Antibody Fv variants against an ArsR family regulator

The target is an ArsR family transcriptional regulator from Sphingomonadales.

Target sequence: MDQDKAVAALAALAQETRLSVFRLLIKVGPDGMIAGAVADAMDVPPSTMSHHLAKLELAGLVTSWRTSRQIHYAADYAGMQALLTFLMADCCQGDPRACADLLSTIACDAVGEDEGACARSGAK

Starting Fv, with VH and VL each numbered sequentially: VH: EVQLVQSGAEVKKPGSSVKVSCKASGYTGKGYTISWVRQAPGQGLEWMGEIIPVAGKPYYAQKFQGRVTITADESTSTAYMELSSLRSEDTAVYYCARTLDPLDDGLAYWGQGTLVTVSS VL: NFMLTQPHSVSESPGKTVTISCTRSSGSIGGMSVQWYQQRPGSAPTTVIYRDDKRPSGVPDRFSGSIDSSSNSASLTISGLKTEDEADYYCQSASILIPLLVFGGGTKLTVL

Predicted complex (target, then binder):
């Protein structure tokens, strides 16, 4: 992901409704939600929601597909991963412990304290 | 203001199932999460799982995976929690609770609780 | 998964200040919001603090919440303690990566 694409993705997320929609779709997972359900979840008119979802899709943060006459949306996890990778690039310059602490904290929360590197509770 | 009214107390035998209902009234929006939380006598609060009714996908605490089923019926504004293969240690008060929006982690409204007693 | 650890009990005299701690075992306490619930005997819990430090309408301003990143903990502080504050108090937070809510073990507050 280059800087121009990262700026576009961040600009798409820099709005309260679009940020909330993106986080909701991340939580829901790859099966996604129909557009009407997204609008209901955010308490936003369907036409307004269509505009927000279009902006997120253009920025590579969500994907859509049709079933019958319904449009489904899901988070684009590859797009999210690309953005996070761009933001984390060179984060360890000068102090590798700063990045290692962040990554270790996120990973340990997901897998628990009794697996892999996270089994060293009490070492800190 | 939202009120959550749960079904009445139940007495169950070990190995059976229980299904507790949670009906919302005063509801003005569709964006929220319903959680189920239990409290054994003299014990603390234990989260069992949740559902976002408009998304229709439940999530379960690992401890209850395979024994709990959480569902919602939007047409009746009612959520359900079914716990199977009951044992004496499942004796508890079961609460439904809901958030203000589907991304909140705070449980703003609580039902009155449903006592489930499992005895042989 | 993570745990939230609270003291089992605290006690203090009316008019004084009490602080109840809530320590997160893994993951940053500041990464997810912390809620505090009050539960009187025989009653459902009610929210006294949400999103770390906010009070719902009707909760007195003598209830306050705070976060300490250095100890990876949250605190509920009750000043001007009153006898009606005697209850069980639970902190609650969430996992960063999966849908999981976790309650602290609870703290019995006695007002003597």
């Amino acid at each position: 992901m280059d800087q121009d694409k990262a700026v576009a993705a961040l600009a798409a997320l820099a709005q309260e409704t679009r940020l909330s929609v993106f986080r909701l779709l991340i939580k829901v997972g790859p099966d996604g939600m129909i557009a009407g359900a997204v609008a209901d979840a955010m308490d936003v008119p369907p036409s307004t929601m269509s505009h927000h979802l279009a902006k997120l899709e253009l920025a590579g943060l969500v994907t859509s597909w049709r079933t019958s006459r319904q449009i489904h949306y899901a988070a684009d996890y590859a797009g999210m991963q690309a953005l996070l990778t761009f933001l984390m690039a060179d984060c360890c310059q000068g102090d590798p412990r700063a990045c290692a602490d962040l990554l270790s904290t996120i990973a340990c929360d997901a897998v628990g304290e009794d697996e892999g590197a996270c089994a060293r509770s009490g070492a800190k | 203001e939202v009120q959550l009214v749960q079904s009445g107390a139940e007495v169950k035998k070990p190995g059976s199932s229980v299904k507790v209902s949670c009906k919302a009234s005063g509801y003005t929006g569709k964006g929220y999460t319903i959680s189920w939380v239990r409290q054994a006598p003299g014990q603390g609060l234990e989260w069992m799982g949740e559902i976002i009714p408009v998304a229709g996908k439940p999530y379960y605490a690992q401890k209850f995976q395979g024994r709990v089923t959480i569902t919602a019926d939007e047409s009746t504004s009612t959520a359900y929690m079914e716990l199977s293969s009951l044992r004496s240690e499942d004796t508890a008060v079961y609460y439904c609770a809901r958030t203000l929006d589907p991304l909140d982690d705070g449980l703003a409204y609580w039902g009155q609780g449903t006592l489930v007693t499992v005895s042989s | 998964n993570f745990m939230l650890t609270q003291p089992h009990s605290v006690s203090e005299s009316p008019g004084k200040t009490v602080t109840i701690s809530c320590t997160r075992s893994s993951g940053s306490i500041g990464g997810m919001s912390v809620q505090w619930y009050q539960q009187r005997p025989g009653s459902a819990p009610t929210t006294v603090i949400y999103r770390d430090d906010k009070r719902p309408s009707g909760v007195p301003d003598r209830f306050s919440g705070s976060i300490d990143s250095s100890s990876n903990s949250a605190s509920l502080t009750i000043s001007g303690l009153k006898t009606e504050d005697e209850a069980d108090y639970y902190c609650q937070s969430a996992s960063i990566l999966i849908p999981l809510l976790v309650f602290g073990g609870g703290t019995k507050l006695t007002v003597l």

All structures here are computed, and every statement about binding describes the quality of a predicted interface, untested by experiment.

The first variant carries VH V54I in CDR-H2, where the valine rests against target Ala41. Computed binding is essentially unchanged, and the starting Fv remains the working design. The longer isoleucine also reaches target Ala37 and Asp40, and VH Gly31 gains a backbone hydrogen bond with target Ala41, but VH Lys30 loses its packing and salt bridge with target Asp40. These gains and losses may cancel.

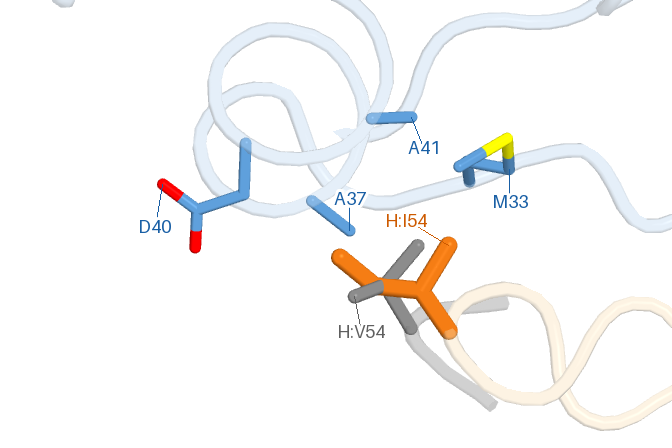
VH V54I beside target Met33, Ala37, Asp40 and Ala41, with the old side chain in gray, the new one in orange and target residues in blue. Dashes in these pictures mark polar contacts in a single prediction; some don't hold up in repeat predictions, and the text doesn't count them.

VH L103V shortens a CDR-H3 leucine that lies across Ser20, Arg23 and Leu24 of a target helix. The variant is predicted to bind about as well as the working design and is set aside. Valine keeps target Arg23 and Leu24 but gives up Ser20, so a smaller nonpolar group seems adequate. Again VH Gly31 bonds to the target Ala41 backbone while VH Lys30 parts from target Asp40.

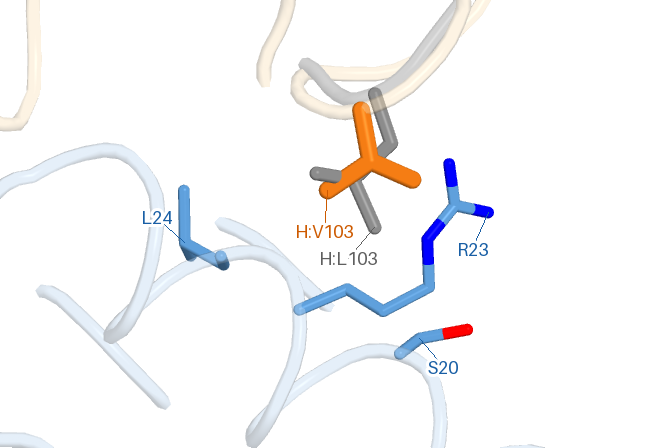
VH L103V with target Ser20, Arg23 and Leu24.

In CDR-H2, VH I52E replaces an isoleucine that leans on target Lys27. Computed binding drops sharply. No reliable pose emerges, so the new contacts are unknown. Although glutamate might seem a natural partner for lysine, VH Glu50 already forms a salt bridge with this one. A second carboxylate probably crowds like charges together while removing nonpolar cover from the lysine's hydrocarbon stem.

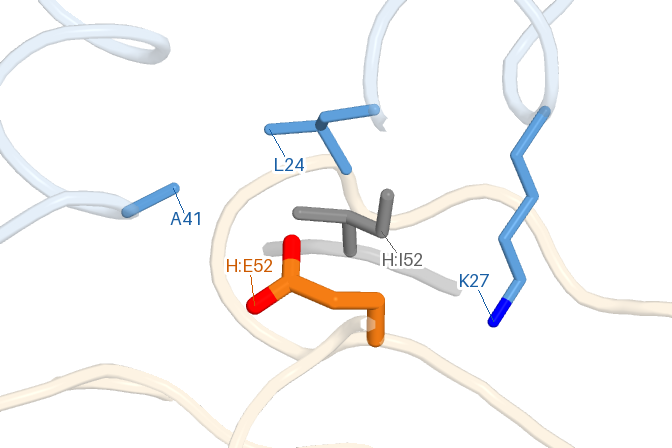
VH I52E with target Leu24, Lys27 and Ala41.

VH G31R puts a long, charged side chain on a CDR-H1 glycine that only grazes target Asp40 and Ala41. This variant is predicted to bind worse. The arginine hydrogen bonds to the backbone of target Ala41 and packs against Ala41, Met42 and Asp43, yet VH Pro102 loses target Leu24 and VL Ser26 loses target Glu113. Accommodating the arginine may cost more elsewhere than it gains locally.

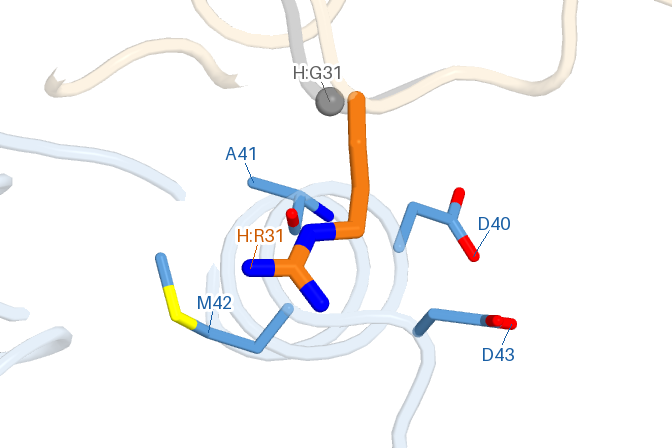
VH G31R with target Asp40, Ala41, Met42 and Asp43.

The next variant pairs VH Y59N with VL L97I. The CDR-H2 tyrosine hydrogen bonds to the backbone of target Lys27, and the CDR-L3 leucine touches target Ile106 and Ala110. Computed binding holds level, and neither mutation is kept. The asparagine makes no lasting contact, whereas the isoleucine retains both partners and adds a hydrogen bond from its backbone to target Asp109. Both changes may be harmless, or one may offset the other.

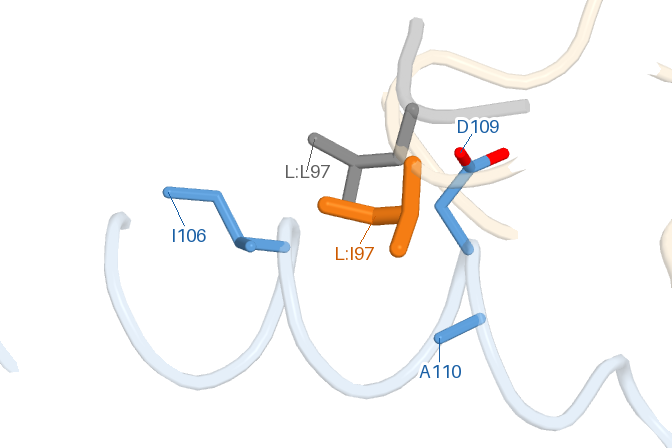
VL L97I with target Ile106, Asp109 and Ala110.

VH K57L exchanges a CDR-H2 lysine that donates a hydrogen bond to the backbone of target Val28. Computed binding goes down. Leucine packs against that valine but has no side-chain donor, which suggests that the polar link helps position the Fv. Consistent with this, VL Ser95 and Ile96 lose their hydrogen bonds to target Asp109, and VL Ser26 leaves target Glu113.

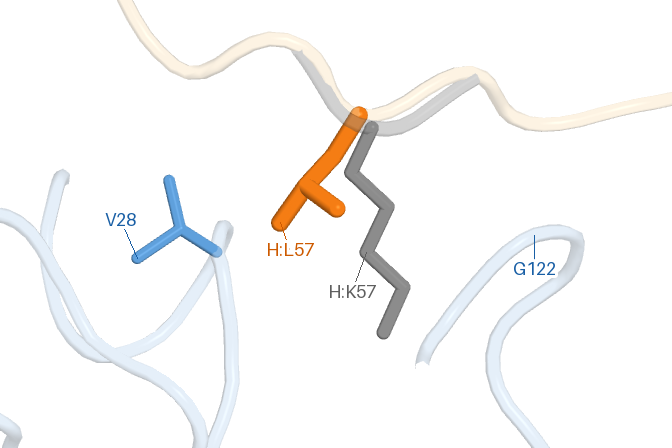
VH K57L with target Val28 and Gly122, the old binder superimposed on the new pose.

VH P58T and VL S95A are introduced together. The proline, in CDR-H2, has no stable contact with the target, while the serine, in CDR-L3, hydrogen bonds to target Asp109. The pair is predicted to bind better and enters the working design. Neither new residue touches the target consistently, so the contacts do not explain the gain. An effect on loop shape is possible, but it cannot be assigned to either mutation alone.

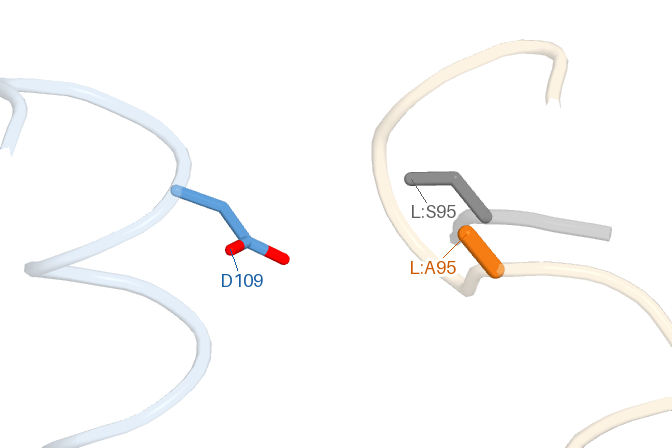
VL S95A with target Asp109.

On this background VH V54I returns, accompanied by VH T99S in CDR-H3. The valine now touches target Ala37 and Ala41, and the threonine has no regular target partner. There is no appreciable change in computed binding, and both mutations are left behind. Isoleucine again adds target Asp40, the serine stays out of contact, and VL Pro99 loses its packing against target Lys27. As before, extra bulk at VH position 54 seems to bring no net benefit.

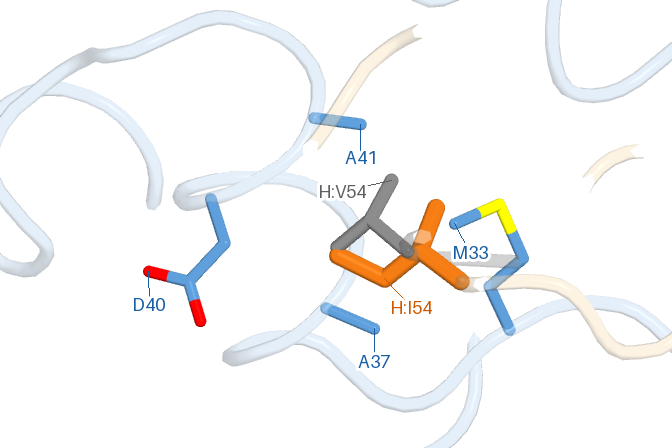
VH V54I with target Met33, Ala37, Asp40 and Ala41.

VH A55L enlarges the neighboring alanine, which sits against Met33 in a target loop. The result is predicted to bind far worse. Leucine keeps that contact and extends to target Ala37 and Ala41, while VH Val54 trades target Ala37 for Asp40. The likely reading is that the space suits a methyl group, and that a larger side chain gains contacts by disturbing the fit of CDR-H2.

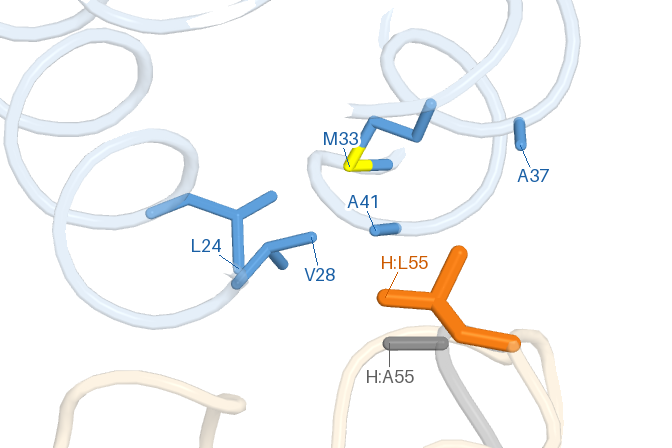
VH A55L with target Leu24, Val28, Met33, Ala37 and Ala41.

In CDR-L3, VL P99V replaces a proline that lies against target Lys27. Computed binding goes up, and the mutation is carried forward. Valine touches the same lysine, and a hydrogen bond appears between VL Ser25 and target Glu113. Removing the proline ring may let the loop settle more favorably while preserving a nonpolar surface beside the lysine.

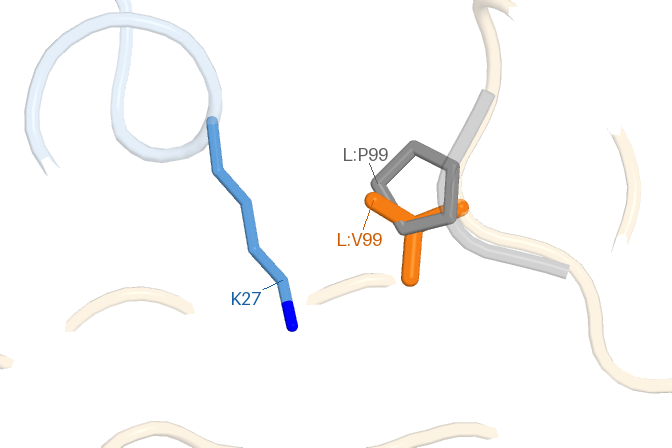
VL P99V with target Lys27, the old binder superimposed on the new pose.

VL A95G removes the methyl group of an alanine that, in the current working design, touches target Asp109. The variant is predicted to bind about equally well, so alanine stays. Glycine makes no persistent contact, and the pose shifts. VL Asn1 loses a backbone hydrogen bond with target Cys108, VL Arg24 its salt bridge with target Asp109, and VL Ser25 its hydrogen bond with target Glu113. These polar links therefore appear to contribute little.

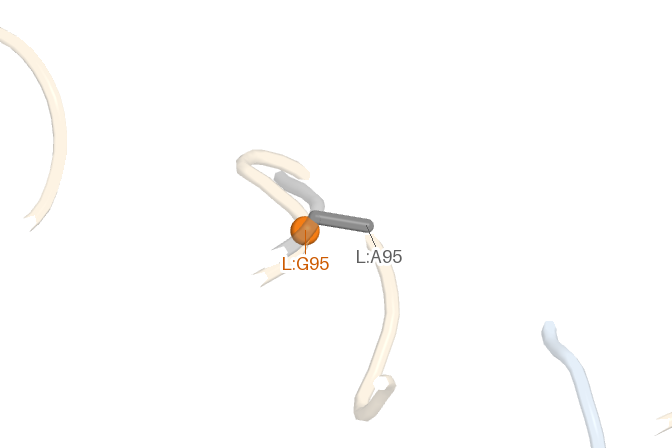
VL A95G, with the old binder superimposed on the new pose and no target residue near enough to draw.

VH I52V and VH Y59N together shrink two CDR-H2 residues that pack against target Lys27, the tyrosine also bonding to its backbone. Computed binding falls steeply. Valine scarcely reaches the lysine, asparagine has no stable contact, and VH Lys57 loses its hydrogen bond to target Val28. The earlier tolerance of VH Y59N casts suspicion on VH I52V, but the background and partner mutation differ, and the damage may come from loosening both residues at once.

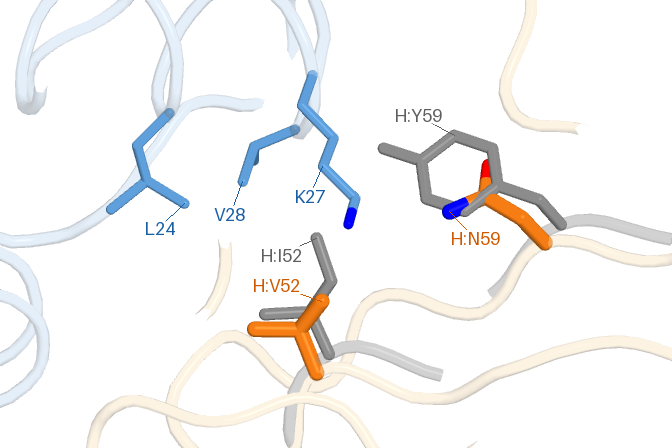
VH I52V and VH Y59N with target Leu24, Lys27 and Val28.

VL M32R alters a CDR-L1 methionine that makes no sustained contact with the target. This variant is predicted to bind better and becomes the working design. The arginine has no sustained contact either, leaving the gain without a direct explanation. Longer-range attraction to the acidic stretch around target Asp109 and Glu113 is one possibility, and an effect on neighboring antibody loops is another.

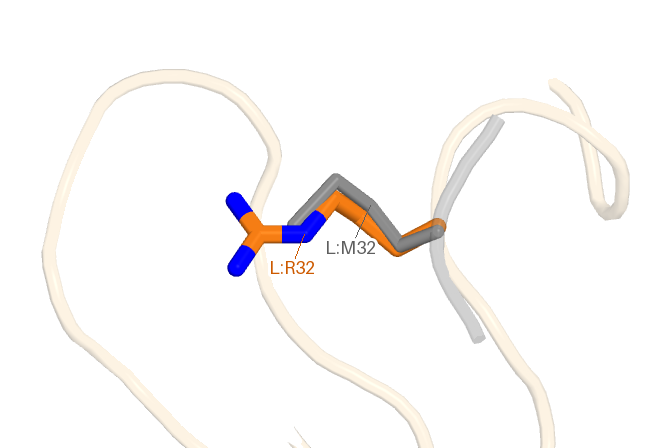
VL M32R, with no target residue near enough to draw.

VH L103T and VL I98T place threonines in CDR-H3 and CDR-L3. The leucine at this stage contacts target Ser20 and Arg23, while the isoleucine has no consistent target partner. Computed binding stays much the same, and the pair is not adopted. VH Thr103 packs against target Arg23 and Leu24, as the similarly shaped valine does, and VL Thr98 remains out of contact. VH position 103 thus seems to accept a small, neutral side chain even with a hydroxyl group.

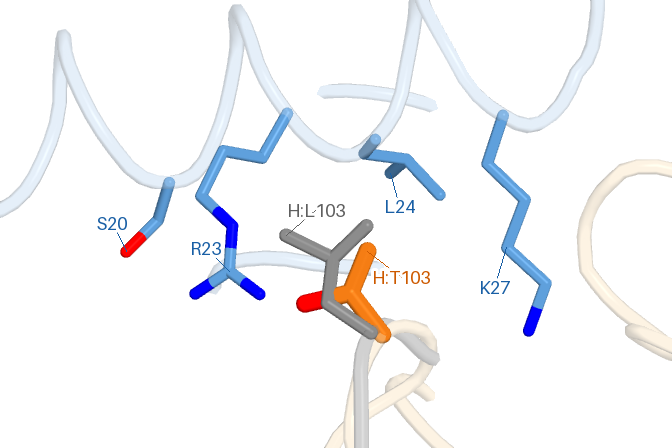
VH L103T with target Ser20, Arg23, Leu24 and Lys27.

VH L103E substitutes an acid for the same leucine, next to target Ser20 and Arg23. The variant is predicted to bind much worse. Glutamate touches both residues and hydrogen bonds to the serine, but forms no salt bridge with the arginine. VH Lys30 moves from target Asp40 to Met42, and VH Gly31 bonds to the target Ala41 backbone. Since earlier variants lose the VH Lys30 salt bridge without penalty, the likelier cost is stripping water from a carboxylate that finds no charged partner.

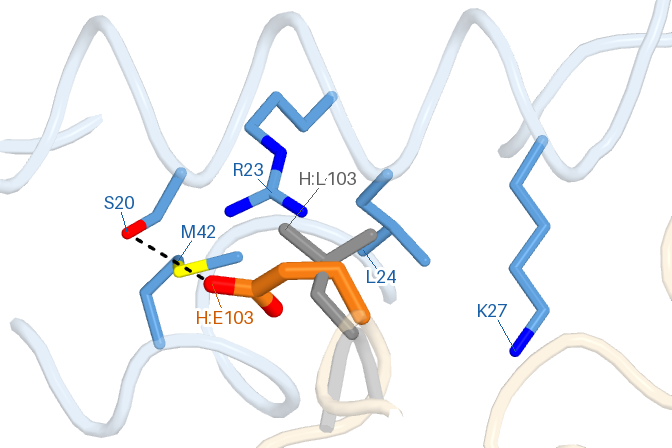
VH L103E with target Ser20, Arg23, Leu24, Lys27 and Met42.

The best design of the series combines VH P58T with VL M32R, S95A and P99V. It is predicted to bind far better than the starting Fv, and its interface is modelled with confidence.

Its sequence: VH: EVQLVQSGAEVKKPGSSVKVSCKASGYTGKGYTISWVRQAPGQGLEWMGEIIPVAGKTYYAQKFQGRVTITADESTSTAYMELSSLRSEDTAVYYCARTLDPLDDGLAYWGQGTLVTVSS VL: NFMLTQPHSVSESPGKTVTISCTRSSGSIGGRSVQWYQQRPGSAPTTVIYRDDKRPSGVPDRFSGSIDSSSNSASLTISGLKTEDEADYYCQSAAILIVLLVFGGGTKLTVL

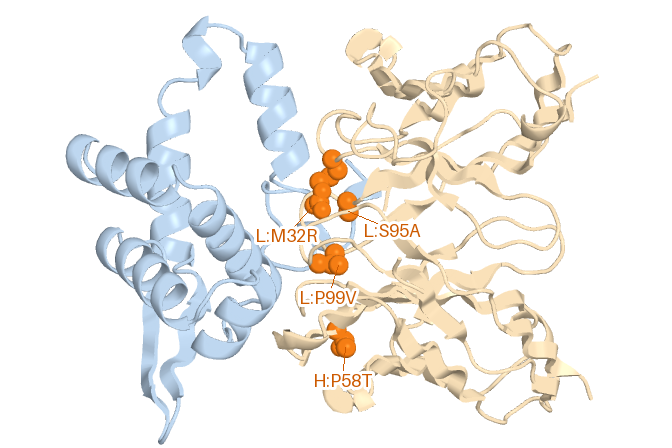
The whole final complex, with the target in pale blue, the Fv in pale orange and the side chains that differ from the start as orange spheres.

Taken together, the predictions favor a binder that closely surrounds target Lys27. VH Glu50 supplies the countercharge, VH Ile52, VH Tyr59 and VL Val99 supply aliphatic and aromatic packing, and VH Pro102 offers a backbone hydrogen bond while touching target Leu24. Nearby, they favor a hydrogen bond donor such as lysine at VH position 57 for the target Val28 backbone, a small residue at VH 55 against target Met33, and valine or isoleucine at VH 54 over target Ala37 and Ala41. VH position 103 suits an uncharged side chain, whether leucine, valine or threonine. Nonpolar VL Ile96 and Leu97 cover target Thr105 and Ile106, whereas the VH Lys30 salt bridge and the polar links from VL to target Asp109 and Glu113 appear dispensable.

The predictions also favor VL Arg32 and the pairing of VH Thr58 with VL Ala95, for reasons the contacts do not reveal. They disfavor glutamate at VH 52 or 103 despite the basic target residues nearby, bulky replacements at VH 31 or 55, leucine at VH 57, and shrinking VH 52 and 59 together. Against this target, computed binding seems to depend more on preserving the close fit around Lys27 than on adding contacts.